The target is a zinc-binding CMP/dCMP deaminase from bacteria, an enzyme that removes an amino group from cytidine nucleotides; the chain used here may be one domain of it. The binder is a nanobody, a small single-domain antibody that grips mainly with three loops, CDR1, CDR2 and CDR3. Everything below, shapes and outcomes alike, is computed by a structural model and not measured, so read each effect as likely but unverified.

Target sequence: MDNIIFMLAALAQSRKALPECLPNPPVGCVNVDVQEIVAQGYTQVPGKHHAEADALKRIQGKGFNFLKMYVTLEPCSFHGRTPACALAIAEDCRIHEIYVSILDPDPRNNGQGLDILRKAGKTVYVGLCANEVNTFLNQYLLR
Starting binder sequence: QVQLQESGGGLVQAGGSLRLSCAASGNTYSIKDLGWYRQAPGKEREFVAAILGIDRTYYADSVKGRFTISRDNAKNTVYLQMNSLKPEDTAVYYCASGYDGYWGQGTQVTVSS

Here is the predicted structure of the unmutated complex.
């Protein structure tokens, strides 16, 4: 129940990304401490932060013992002008659980983001609110 | 890395047409998800159009029905066909790759009344 609320909050964040995030998919992310959203992010213009990096920036320098991350699309495993989000999450000791709604079908990612997170010892759940998120997100995904 | 080069800008009278090109070099994956932006003097850069995958296209409301984005995979190039141009379309036009986050240098479009 609480997980659904937080993923739908991430979905609400993702809607703010349009149209400026294009051609990148509109992604949303929230970080939760216990039952409180402590950071939110969404996909910025090309060359700026992805949703996860945007949310992490907002809690830079803050201490947390156990964060849950909710993100509407699988964190990226490849880099461009910015480091891959999956690597940044993997290296953040504060984040222990990641809820991902949609696997990224982009051939450059396509499960590799999940692999990075799991190899780093993170607990990763996939499919939360997939129908609701996919109704919005699917039209923007690269296949 | 990826380099994007815009061309096709220039001076045109209102009601006229121009075709902008964005040629990508380096990683050919970069033209699969590519967008056009523009920036008029004293204004913030704004979204114009994007092409995703094979045929999905998106347009800002201000250009729908007048502008068409397309891609030629053989030439590794994305085009922006701009018809029925208005003075309000005067700007520097930029192309940008998606996940890679690279921007071109821009090409000036000036529409005279």
């Amino acid at each position: 129940m609480d997980n659904i609320i937080f993923m739908l909050a991430a979905l609400a964040q993702s809607r703010k990304a349009l149209p400026e995030c294009l051609p990148n998919p509109p992604v949303g992310c929230v970080n939760v401490d216990v039952q409180e959203i402590v950071a939110q992010g969404y996909t910025q213009v090309p060359g700026k932060h992805h949703a996860e990096a945007d949310a992490l920036k907002r809690i830079q320098g803050k201490g947390f013992n156990f964060l849950k991350m909710y993100v509407t699309l699988e964190p990226c495993s490849f880099h461009g002008r910015t480091p891959a989000c999956a690597l940044a999450i993997a290296e953040d000791c504060r984040i222990h659980e990641i809820y991902v709604s949609i696997l990224d079908p982009d051939p450059r990612n396509n499960g590799q983001g999940l692999d990075i997170l799991r190899k780093a010892g993170k607990t990763v759940y996939v499919g939360l609110c997939a129908n609701e998120v996919n109704t919005f997100l699917n039209q923007y995904l690269l296949r | 890395q990826v380099q994007l080069q815009e061309s096709g800008g220039g001076l045109v009278q209102a009601g006229g047409s121009l075709r902008l090109s964005c040629a990508a070099s380096g990683n050919t994956y970069s033209i699969k998800d590519l967008g056009w932006y523009r920036q008029a003097p004293g204004k913030e850069r704004e979204f114009v159009a994007a092409i995703l995958g094979i045929d999905r296209t998106y347009y800002a409301d201000s250009v729908k029905g007048r502008f068409t984005i397309s891609r030629d995979n053989a030439k590794n190039t994305v085009y922006l066909q701009m018809n029925s141009l208005k003075p309000e379309d005067t700007a520097v036009y930029y192309c940008a790759s998606g996940y890679d986050g690279y921007w071109g240098q821009g090409t000036q479009v000036t529409v005279s009344s």

Residues are numbered sequentially along each chain as shown. The site on the target is built from several separate stretches: Pro19 to Pro25, Pro46 and Gly47, Phe78 to Thr82, Asp104 to Arg108, and the tail from Gln139 to Arg143. It is rich in proline and leucine, with arginines and aspartates around them and some backbone groups open to hydrogen bonds. In the starting model, the binder's CDR1 faces target residues Pro107, Arg108 and Leu142, CDR2 faces Pro23 and the tail, and CDR3 reaches Asn24, Pro46 and Arg81. This start is the first incumbent, and each mutant below is built on the incumbent of its moment.

Problem: Consider Lys32→Arg in CDR1, Arg56→Ser in CDR2 and Gly101→Tyr in CDR3, made together. Do they raise, lower, or preserve binding to the target?

Solution: They lower it, by prediction, and the incumbent stays. Before the change, binder Lys32 lies against target Leu142, Arg56 hydrogen-bonds to the backbone of Gln139 and Leu141, and Gly101 only grazes Pro46, Gly47 and Arg81. For the mutant, the model finds no placement it trusts, so the new contacts are unknown. One possible reason is that Ser56 is too short to replace the bonds of Arg56, but the three mutations are not separated.

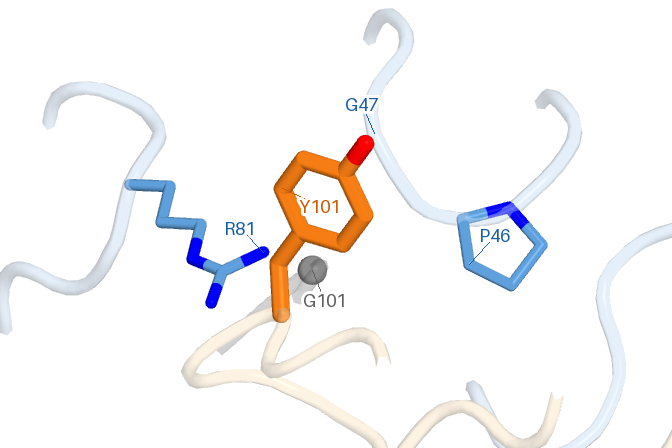
Gly101→Tyr in close-up, with the old side chain in gray, the new one in orange and target residues Pro46, Gly47 and Arg81 in blue. Here and below, any dashes link polar atoms that lie close in one sampled model; only those that persist from model to model count as bonds in the text.

Problem: Would Tyr29→Met and Asp33→Leu in CDR1, with Gly101→Ser in CDR3, tighten or loosen the grip on the target?

Solution: Neither, likely; the mutant is predicted to bind about as well, and the incumbent stays. Tyr29 sits against Pro107, Arg108 and Leu142, and Met29 keeps the first and last of these. Asp33 touches Pro23 and Leu142 and forms a salt bridge with Arg108; Leu33 keeps the touches but, having no charge, loses the bridge. Ser101 gains hydrogen bonds to Asn24 and to the backbone of Gly47, while the backbone bond from binder Gly98 to Asn24 disappears. Gains and losses may simply cancel.

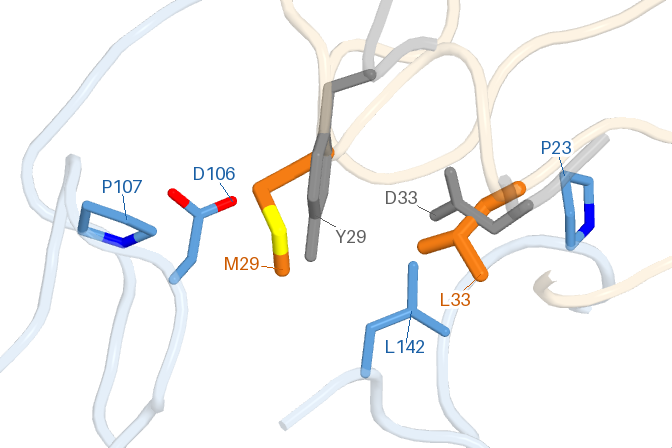
Tyr29→Met and Asp33→Leu, with the old binder laid onto the new pose, near target residues Pro23, Asp106, Pro107 and Leu142.

Problem: If it isn't too much trouble, could you let me know whether Leu34→Arg and Gly35→Ile in CDR1, together with Gly101→Ala in CDR3, are likely to hurt the interaction with the target?

Solution: Yes, they likely hurt it, and by a large margin; the incumbent stays. None of the three positions does much beforehand: Leu34 and Gly35 only brush Pro23, and Gly101 grazes Pro46, Gly47 and Arg81. The model cannot place the mutant reliably. Ile35 adds bulk where glycine has no side chain, which may disturb CDR1, though the trio leaves the blame open.

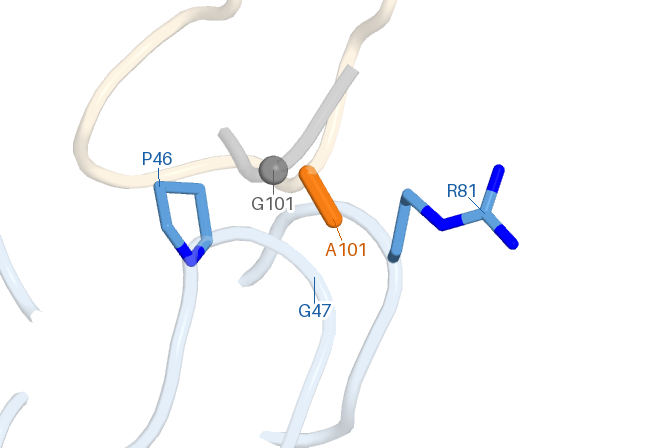
Gly101→Ala, laid onto the earlier design's pose, beside target residues Pro46, Gly47 and Arg81.

Problem: Consider Asp33→Phe in CDR1, Gly53→Phe in CDR2 and Ala96→Leu in CDR3. Do they raise, lower, or preserve binding to the target?

Solution: They lower it, and the predicted drop is large; the incumbent stays. Asp33 has its salt bridge with Arg108 and its touches on Pro23 and Leu142, Gly53 barely meets Leu142, and Ala96 rests on Pro46. No trustworthy pose emerges for the mutant. Phe53 puts a large ring where there was no side chain, so crowding is a plausible cause, but not an isolated one.

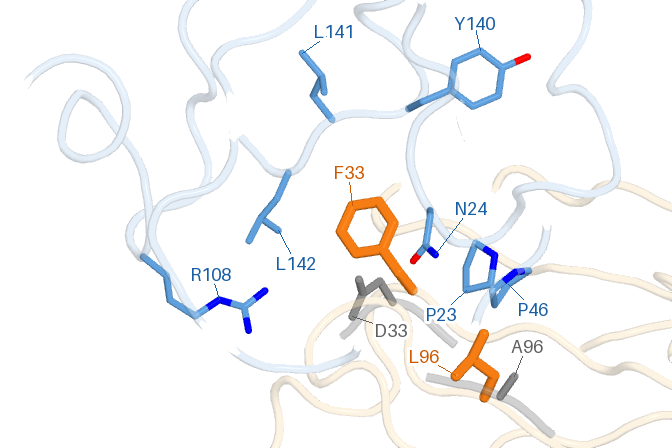
Asp33→Phe and Ala96→Leu, near target residues Pro23, Asn24, Pro46, Arg108, Tyr140, Leu141 and Leu142.

Problem: Would Arg56→Leu in CDR2 and Gly101→Asp in CDR3 tighten or loosen the grip on the target?

Solution: Loosen it, according to the model, and the incumbent stays. Arg56 hydrogen-bonds to the backbone of Gln139 and Leu141; Leu56 can only rest against Gln139. Asp101 gains hydrogen bonds to Asn24, His50 and Thr82 and leans on Gly47. Elsewhere, binder Tyr58 loses its bond to the backbone of Gln139, and Gly98 loses its backbone bond to Asn24. The weakening may come from trading a polar side chain for a greasy one beside the target's tail, since Asp101 itself adds contacts.

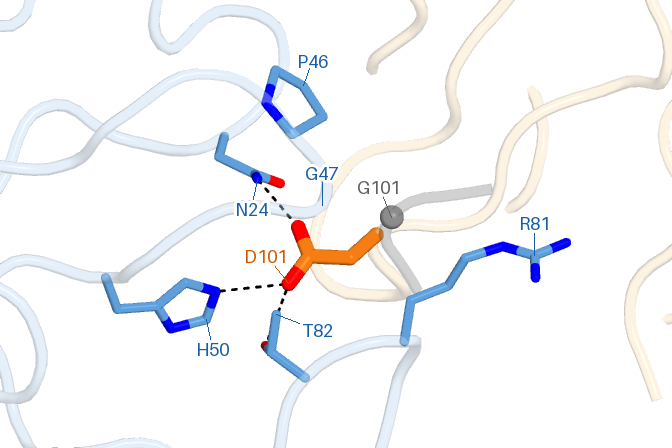
Gly101→Asp, with target residues Asn24, Pro46, Gly47, His50, Arg81 and Thr82.

Problem: If it isn't too much trouble, could you let me know whether Tyr29→Trp and Asp33→Trp, both in CDR1, are likely to hurt the interaction with the target?

Solution: No, the interaction probably stays the same, and the incumbent stays too. Trp29 keeps the touches of Tyr29 on Pro107, Arg108 and Leu142 and adds contact and a hydrogen bond with Asp106. Trp33 gives up the salt bridge to Arg108 but lies against Pro23, Leu141 and Leu142. Lys32 loses its touch on Leu142. The extra aromatic contact may roughly pay for the lost charge pair.

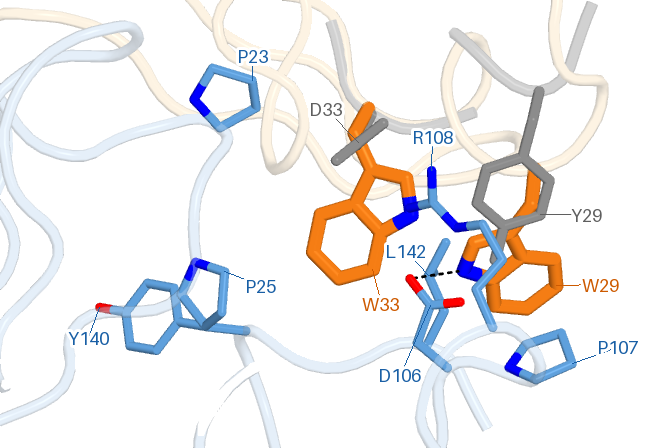
Tyr29→Trp and Asp33→Trp, near target residues Pro23, Pro25, Asp106, Pro107, Arg108, Tyr140 and Leu142.

Problem: Consider Asp33→Glu in CDR1 and Gly98→Leu in CDR3. Do they raise, lower, or preserve binding to the target?

Solution: They lower it, with a large predicted loss, and the incumbent stays. Asp33 is the partner of Arg108, and Gly98 uses its backbone to hydrogen-bond to Asn24. The mutant has no dependable pose. Glu33 keeps the negative charge, so charge alone doesn't account for the loss; Leu98 adds bulk at a tight spot and may be the greater burden, though the pair is not split.

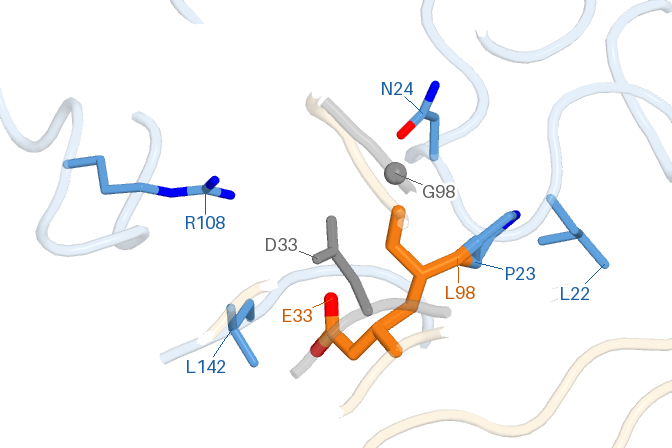
Asp33→Glu and Gly98→Leu, near target residues Leu22, Pro23, Asn24, Arg108 and Leu142.

Problem: Would Leu34→Pro in CDR1, with Gly98→Tyr and Asp100→Ser in CDR3, tighten or loosen the grip on the target?

Solution: Loosen it, and by a lot in the model's view; the incumbent stays. Leu34 only skims Pro23, while Gly98 and Asp100 both use their backbones, bonding to Asn24 and to the backbone of Arg81. The mutant's arrangement cannot be modelled with confidence. Tyr98 is far larger than glycine and may push the loop away from Asn24, but any of the three mutations could share in the loss.

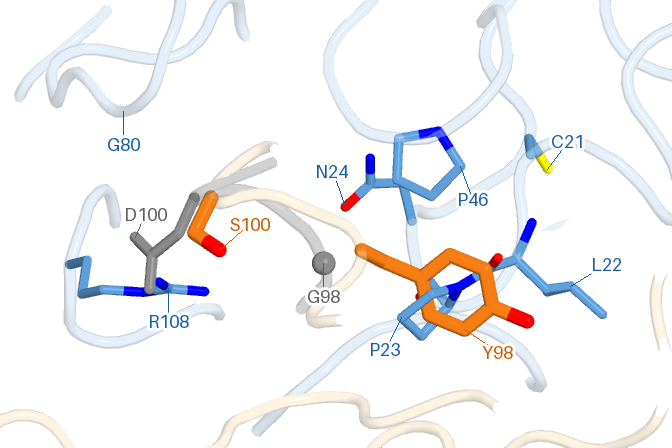
Gly98→Tyr and Asp100→Ser, laid onto the earlier design's pose, near target residues Cys21, Leu22, Pro23, Asn24, Pro46, Gly80 and Arg108.

Problem: If it isn't too much trouble, could you let me know whether Tyr29→Phe in CDR1, with Ala96→Ile and Gly98→Ala in CDR3, are likely to hurt the interaction with the target?

Solution: No, they should actually help. The mutant is predicted to bind better and becomes the incumbent, carrying Phe29, Ile96 and Ala98 forward. Phe29 keeps the contacts of Tyr29 with Pro107, Arg108 and Leu142 and adds Asp106. Ile96 stays on Pro46, as Ala96 does. Ala98 gives up the backbone bond to Asn24 but touches Pro23 and Leu142. Lys32 loses its touch on Leu142, and Asp33 its touch on Pro23. More nonpolar surface against prolines and leucine may explain the gain, which belongs to the trio as a whole.

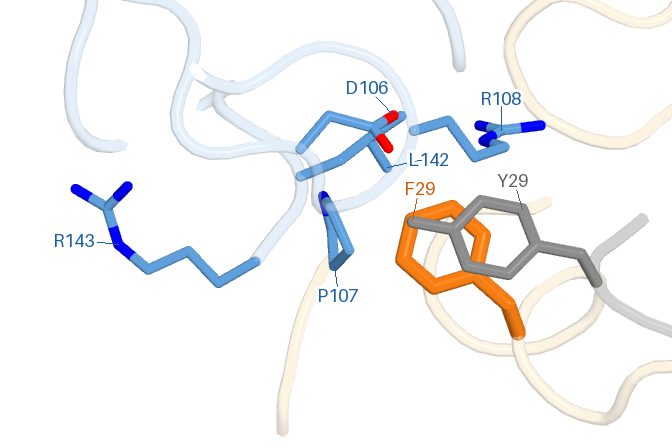
Tyr29→Phe, with target residues Asp106, Pro107, Arg108, Leu142 and Arg143.

Problem: Consider Lys32→Gln in CDR1 and Ala98→Phe in CDR3. Do they raise, lower, or preserve binding to the target?

Solution: They lower it, with a large predicted loss, and the incumbent stays. In the incumbent, Lys32 hydrogen-bonds to the backbone of Arg143, and Ala98 sits against Pro23 and Leu142. With both changed, the model offers no pose to rely on. Phe98 is probably too big for the space that alanine fills, although Gln32 may contribute.

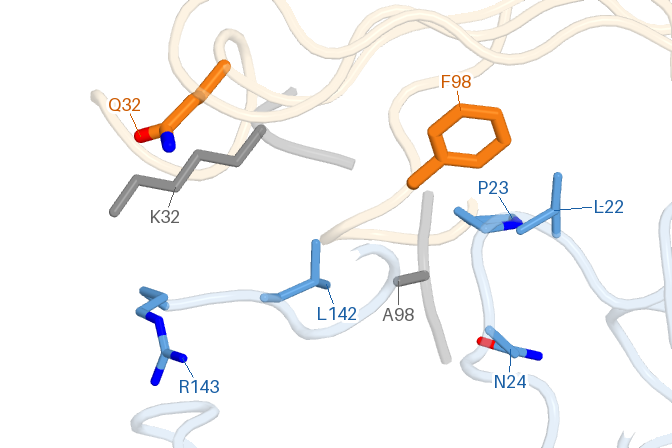
Ala98→Phe and Lys32→Gln, near target residues Leu22, Pro23, Asn24, Leu142 and Arg143.

Problem: Would Asp33→Asn in CDR1 and Gly101→Arg in CDR3 tighten or loosen the grip on the target?

Solution: Tighten it, by prediction; the mutant becomes the incumbent, now carrying Asn33 and Arg101 as well. Asp33 touches only Leu142 in the previous incumbent. Asn33 keeps that touch and adds a hydrogen bond to the backbone of Tyr140. Gly101 loses its backbone bond to Arg81, and Arg101 merely skims Gly47 and Thr82. Lys32 regains its touch on Leu142. The new bond from Asn33 is the likelier source of the gain, though the two mutations arrive together.

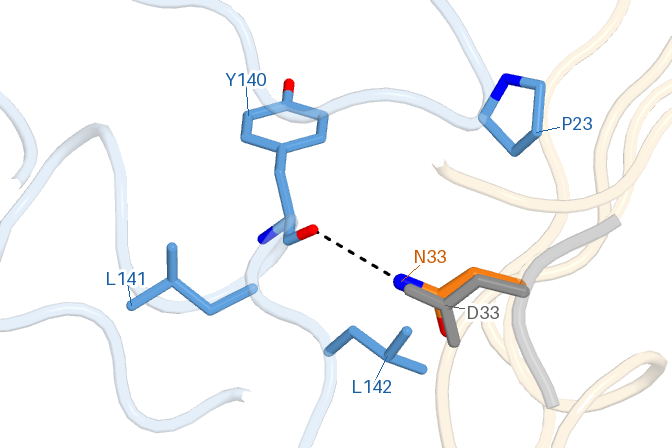
Asp33→Asn, with target residues Pro23, Tyr140, Leu141 and Leu142.

Problem: If it isn't too much trouble, could you let me know whether Lys32→Gln in CDR1, Arg56→Val in CDR2 and Ala98→Leu in CDR3 are likely to hurt the interaction with the target?

Solution: Yes, they likely hurt it badly, and the incumbent stays. Lys32 touches Leu142 and bonds to the backbone of Arg143, Arg56 lies along Gln139, and Ala98 rests on Pro23. The mutant gives no settled pose. Extra bulk at position 98 is again a reasonable suspect, but the other two mutations cannot be cleared.

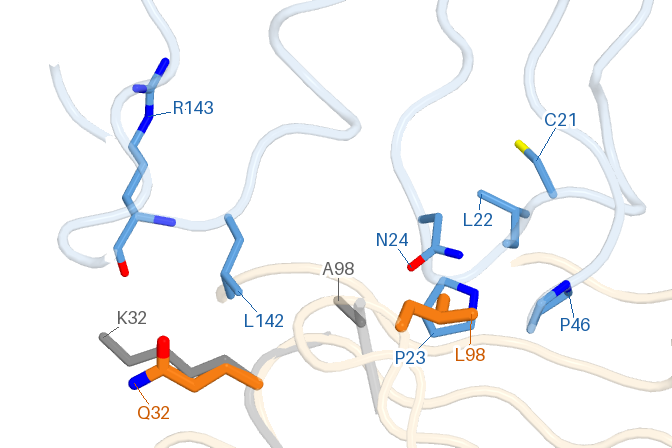
Ala98→Leu and Lys32→Gln, laid onto the earlier design's pose, near target residues Cys21, Leu22, Pro23, Asn24, Pro46, Leu142 and Arg143.

Problem: Consider Asn33→Arg and Leu34→Met, neighbors in CDR1. Do they raise, lower, or preserve binding to the target?

Solution: They lower it, and the modelled drop is large; the incumbent stays. Yet Arg33 keeps the hydrogen bond to the backbone of Tyr140 and the touch on Leu142, and even adds a bond to the backbone of Pro23. Met34 grazes Pro23 just as Leu34 does. The one clear loss is the bond from Lys32 to the backbone of Arg143. These contacts do not explain so large a drop.

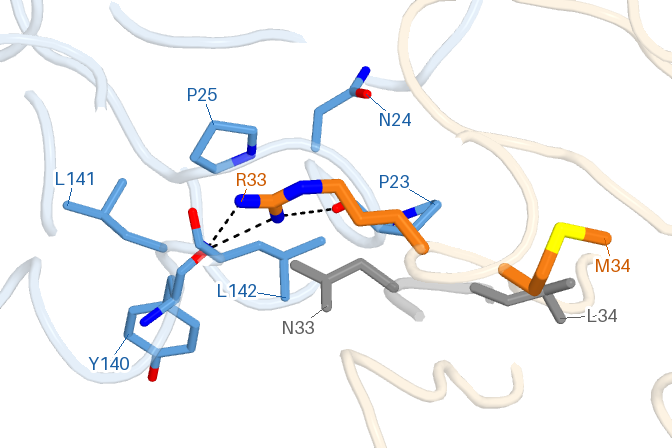
Asn33→Arg and Leu34→Met, near target residues Pro23, Asn24, Pro25, Tyr140, Leu141 and Leu142.

Problem: Would Asn33→Leu in CDR1 and Arg56→Ile in CDR2 tighten or loosen the grip on the target?

Solution: Loosen it, and strongly, the model suggests; the incumbent stays. Asn33 bonds to the backbone of Tyr140 and touches Leu142, while Arg56 lies against Gln139. No reliable pose is found for the mutant. Leu33 cannot make the hydrogen bond of asparagine, which may matter here, but Ile56 changes at the same time.

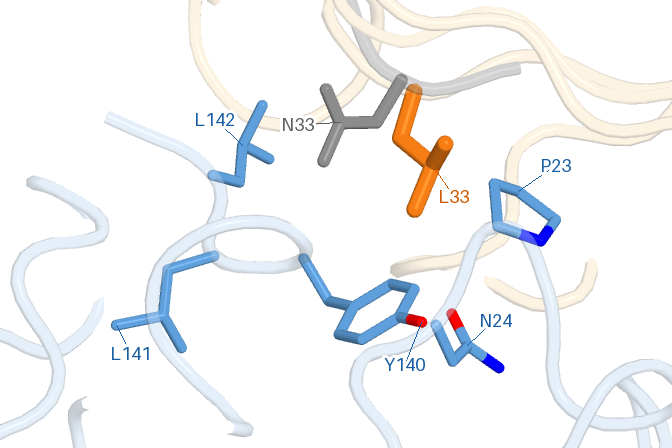
Asn33→Leu, laid onto the earlier design's pose, near target residues Pro23, Asn24, Tyr140, Leu141 and Leu142.

Problem: If it isn't too much trouble, could you let me know whether Gly35→Ile in CDR1 and Tyr99→His in CDR3 are likely to hurt the interaction with the target?

Solution: Yes, they likely hurt it, and severely; the incumbent stays. Gly35 only brushes Pro23, but Tyr99 is busy: it rests on Pro25, His50 and Phe78, hydrogen-bonds to Asp104, and bonds through its backbone to Asn24. The model cannot place the mutant with confidence. His99 is smaller than tyrosine and may fill this region less well, with Ile35 an equally open suspect.

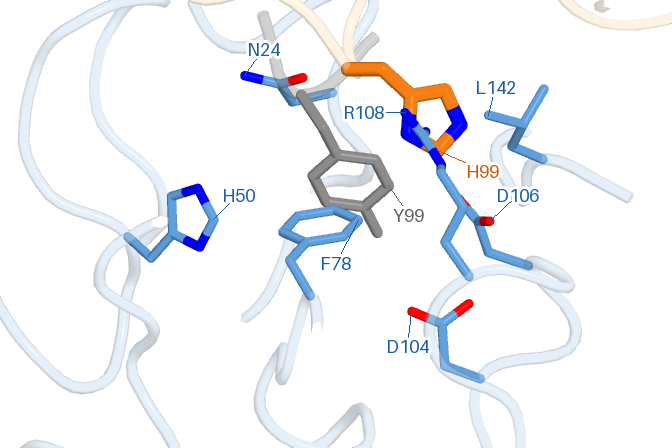
Tyr99→His, laid onto the earlier design's pose, near target residues Asn24, His50, Phe78, Asp104, Asp106, Arg108 and Leu142.

Problem: Consider Lys32→Arg in CDR1 and Arg101→Asp in CDR3. Do they raise, lower, or preserve binding to the target?

Solution: They raise it, by prediction, and the mutant becomes the incumbent with Arg32 and Asp101. Arg32 keeps the hydrogen bond to the backbone of Arg143 but drops the touch on Leu142. Arg101 hardly meets the target, whereas Asp101 rests on Gly80 and bonds to the backbone of Arg81 through both its side chain and its own backbone. Phe29 shifts its contact from Arg108 to Arg143. Replacing a positive charge near Arg81 with a negative one may help, though the pair shares the credit.

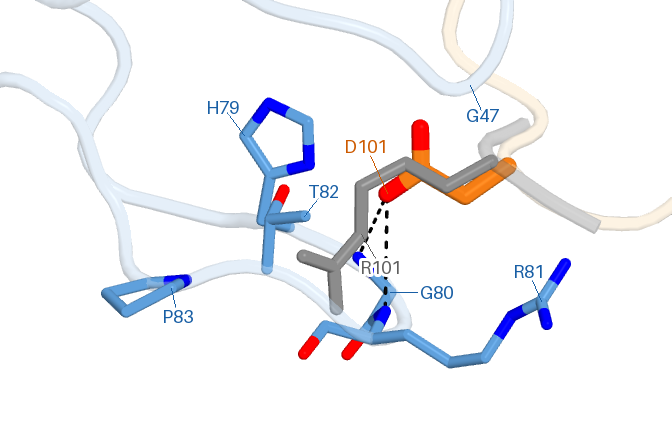
Arg101→Asp, with target residues Gly47, His79, Gly80, Arg81, Thr82 and Pro83.

This last incumbent is the best design overall, predicted to bind far better than the start, with a confidently modelled interface. It differs from the start by Phe29, Arg32, Asn33, Ile96, Ala98 and Asp101.

Final binder sequence: QVQLQESGGGLVQAGGSLRLSCAASGNTFSIRNLGWYRQAPGKEREFVAAILGIDRTYYADSVKGRFTISRDNAKNTVYLQMNSLKPEDTAVYYCISAYDDYWGQGTQVTVSS

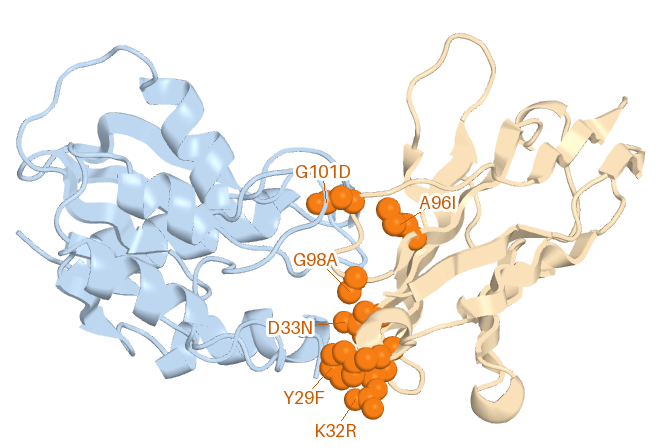
The whole final complex, with the target in pale blue, the binder in pale orange and the side chains that differ from the start as orange spheres.

What does this target want from a binder? The predictions favor nonpolar side chains over its prolines and leucines, and polar ones where its backbone is open. At position 29, a large nonpolar or aromatic side chain suits Pro107 and Leu142; phenylalanine is in the best design, while methionine and tryptophan appear in mutants that merely hold level. At 32, a positive side chain bonds to the backbone of Arg143; arginine appears in both a losing and a winning mutant, and glutamine only in losing ones. At 33, asparagine is favored for its bond near Tyr140, and what else is tolerated seems to depend on the rest of the design.

In CDR2, keep Arg56 beside Gln139: serine, leucine, valine and isoleucine all appear only in losing mutants. In CDR3, Ile96 suits Pro46, position 98 should stay small, since leucine, tyrosine and phenylalanine all come with large losses, and Tyr99 is best kept. Asp101 is favored beside Arg81, although it also appears in a weaker mutant alongside Leu56. Framework residues Tyr37 and Phe47, never changed here, cover Pro46, Pro19 and Leu22. Avoid bulk at Gly35, and leave Leu34 alone. Nearly all these mutations are tested in company, so each lesson is a lead to test singly and not a settled rule.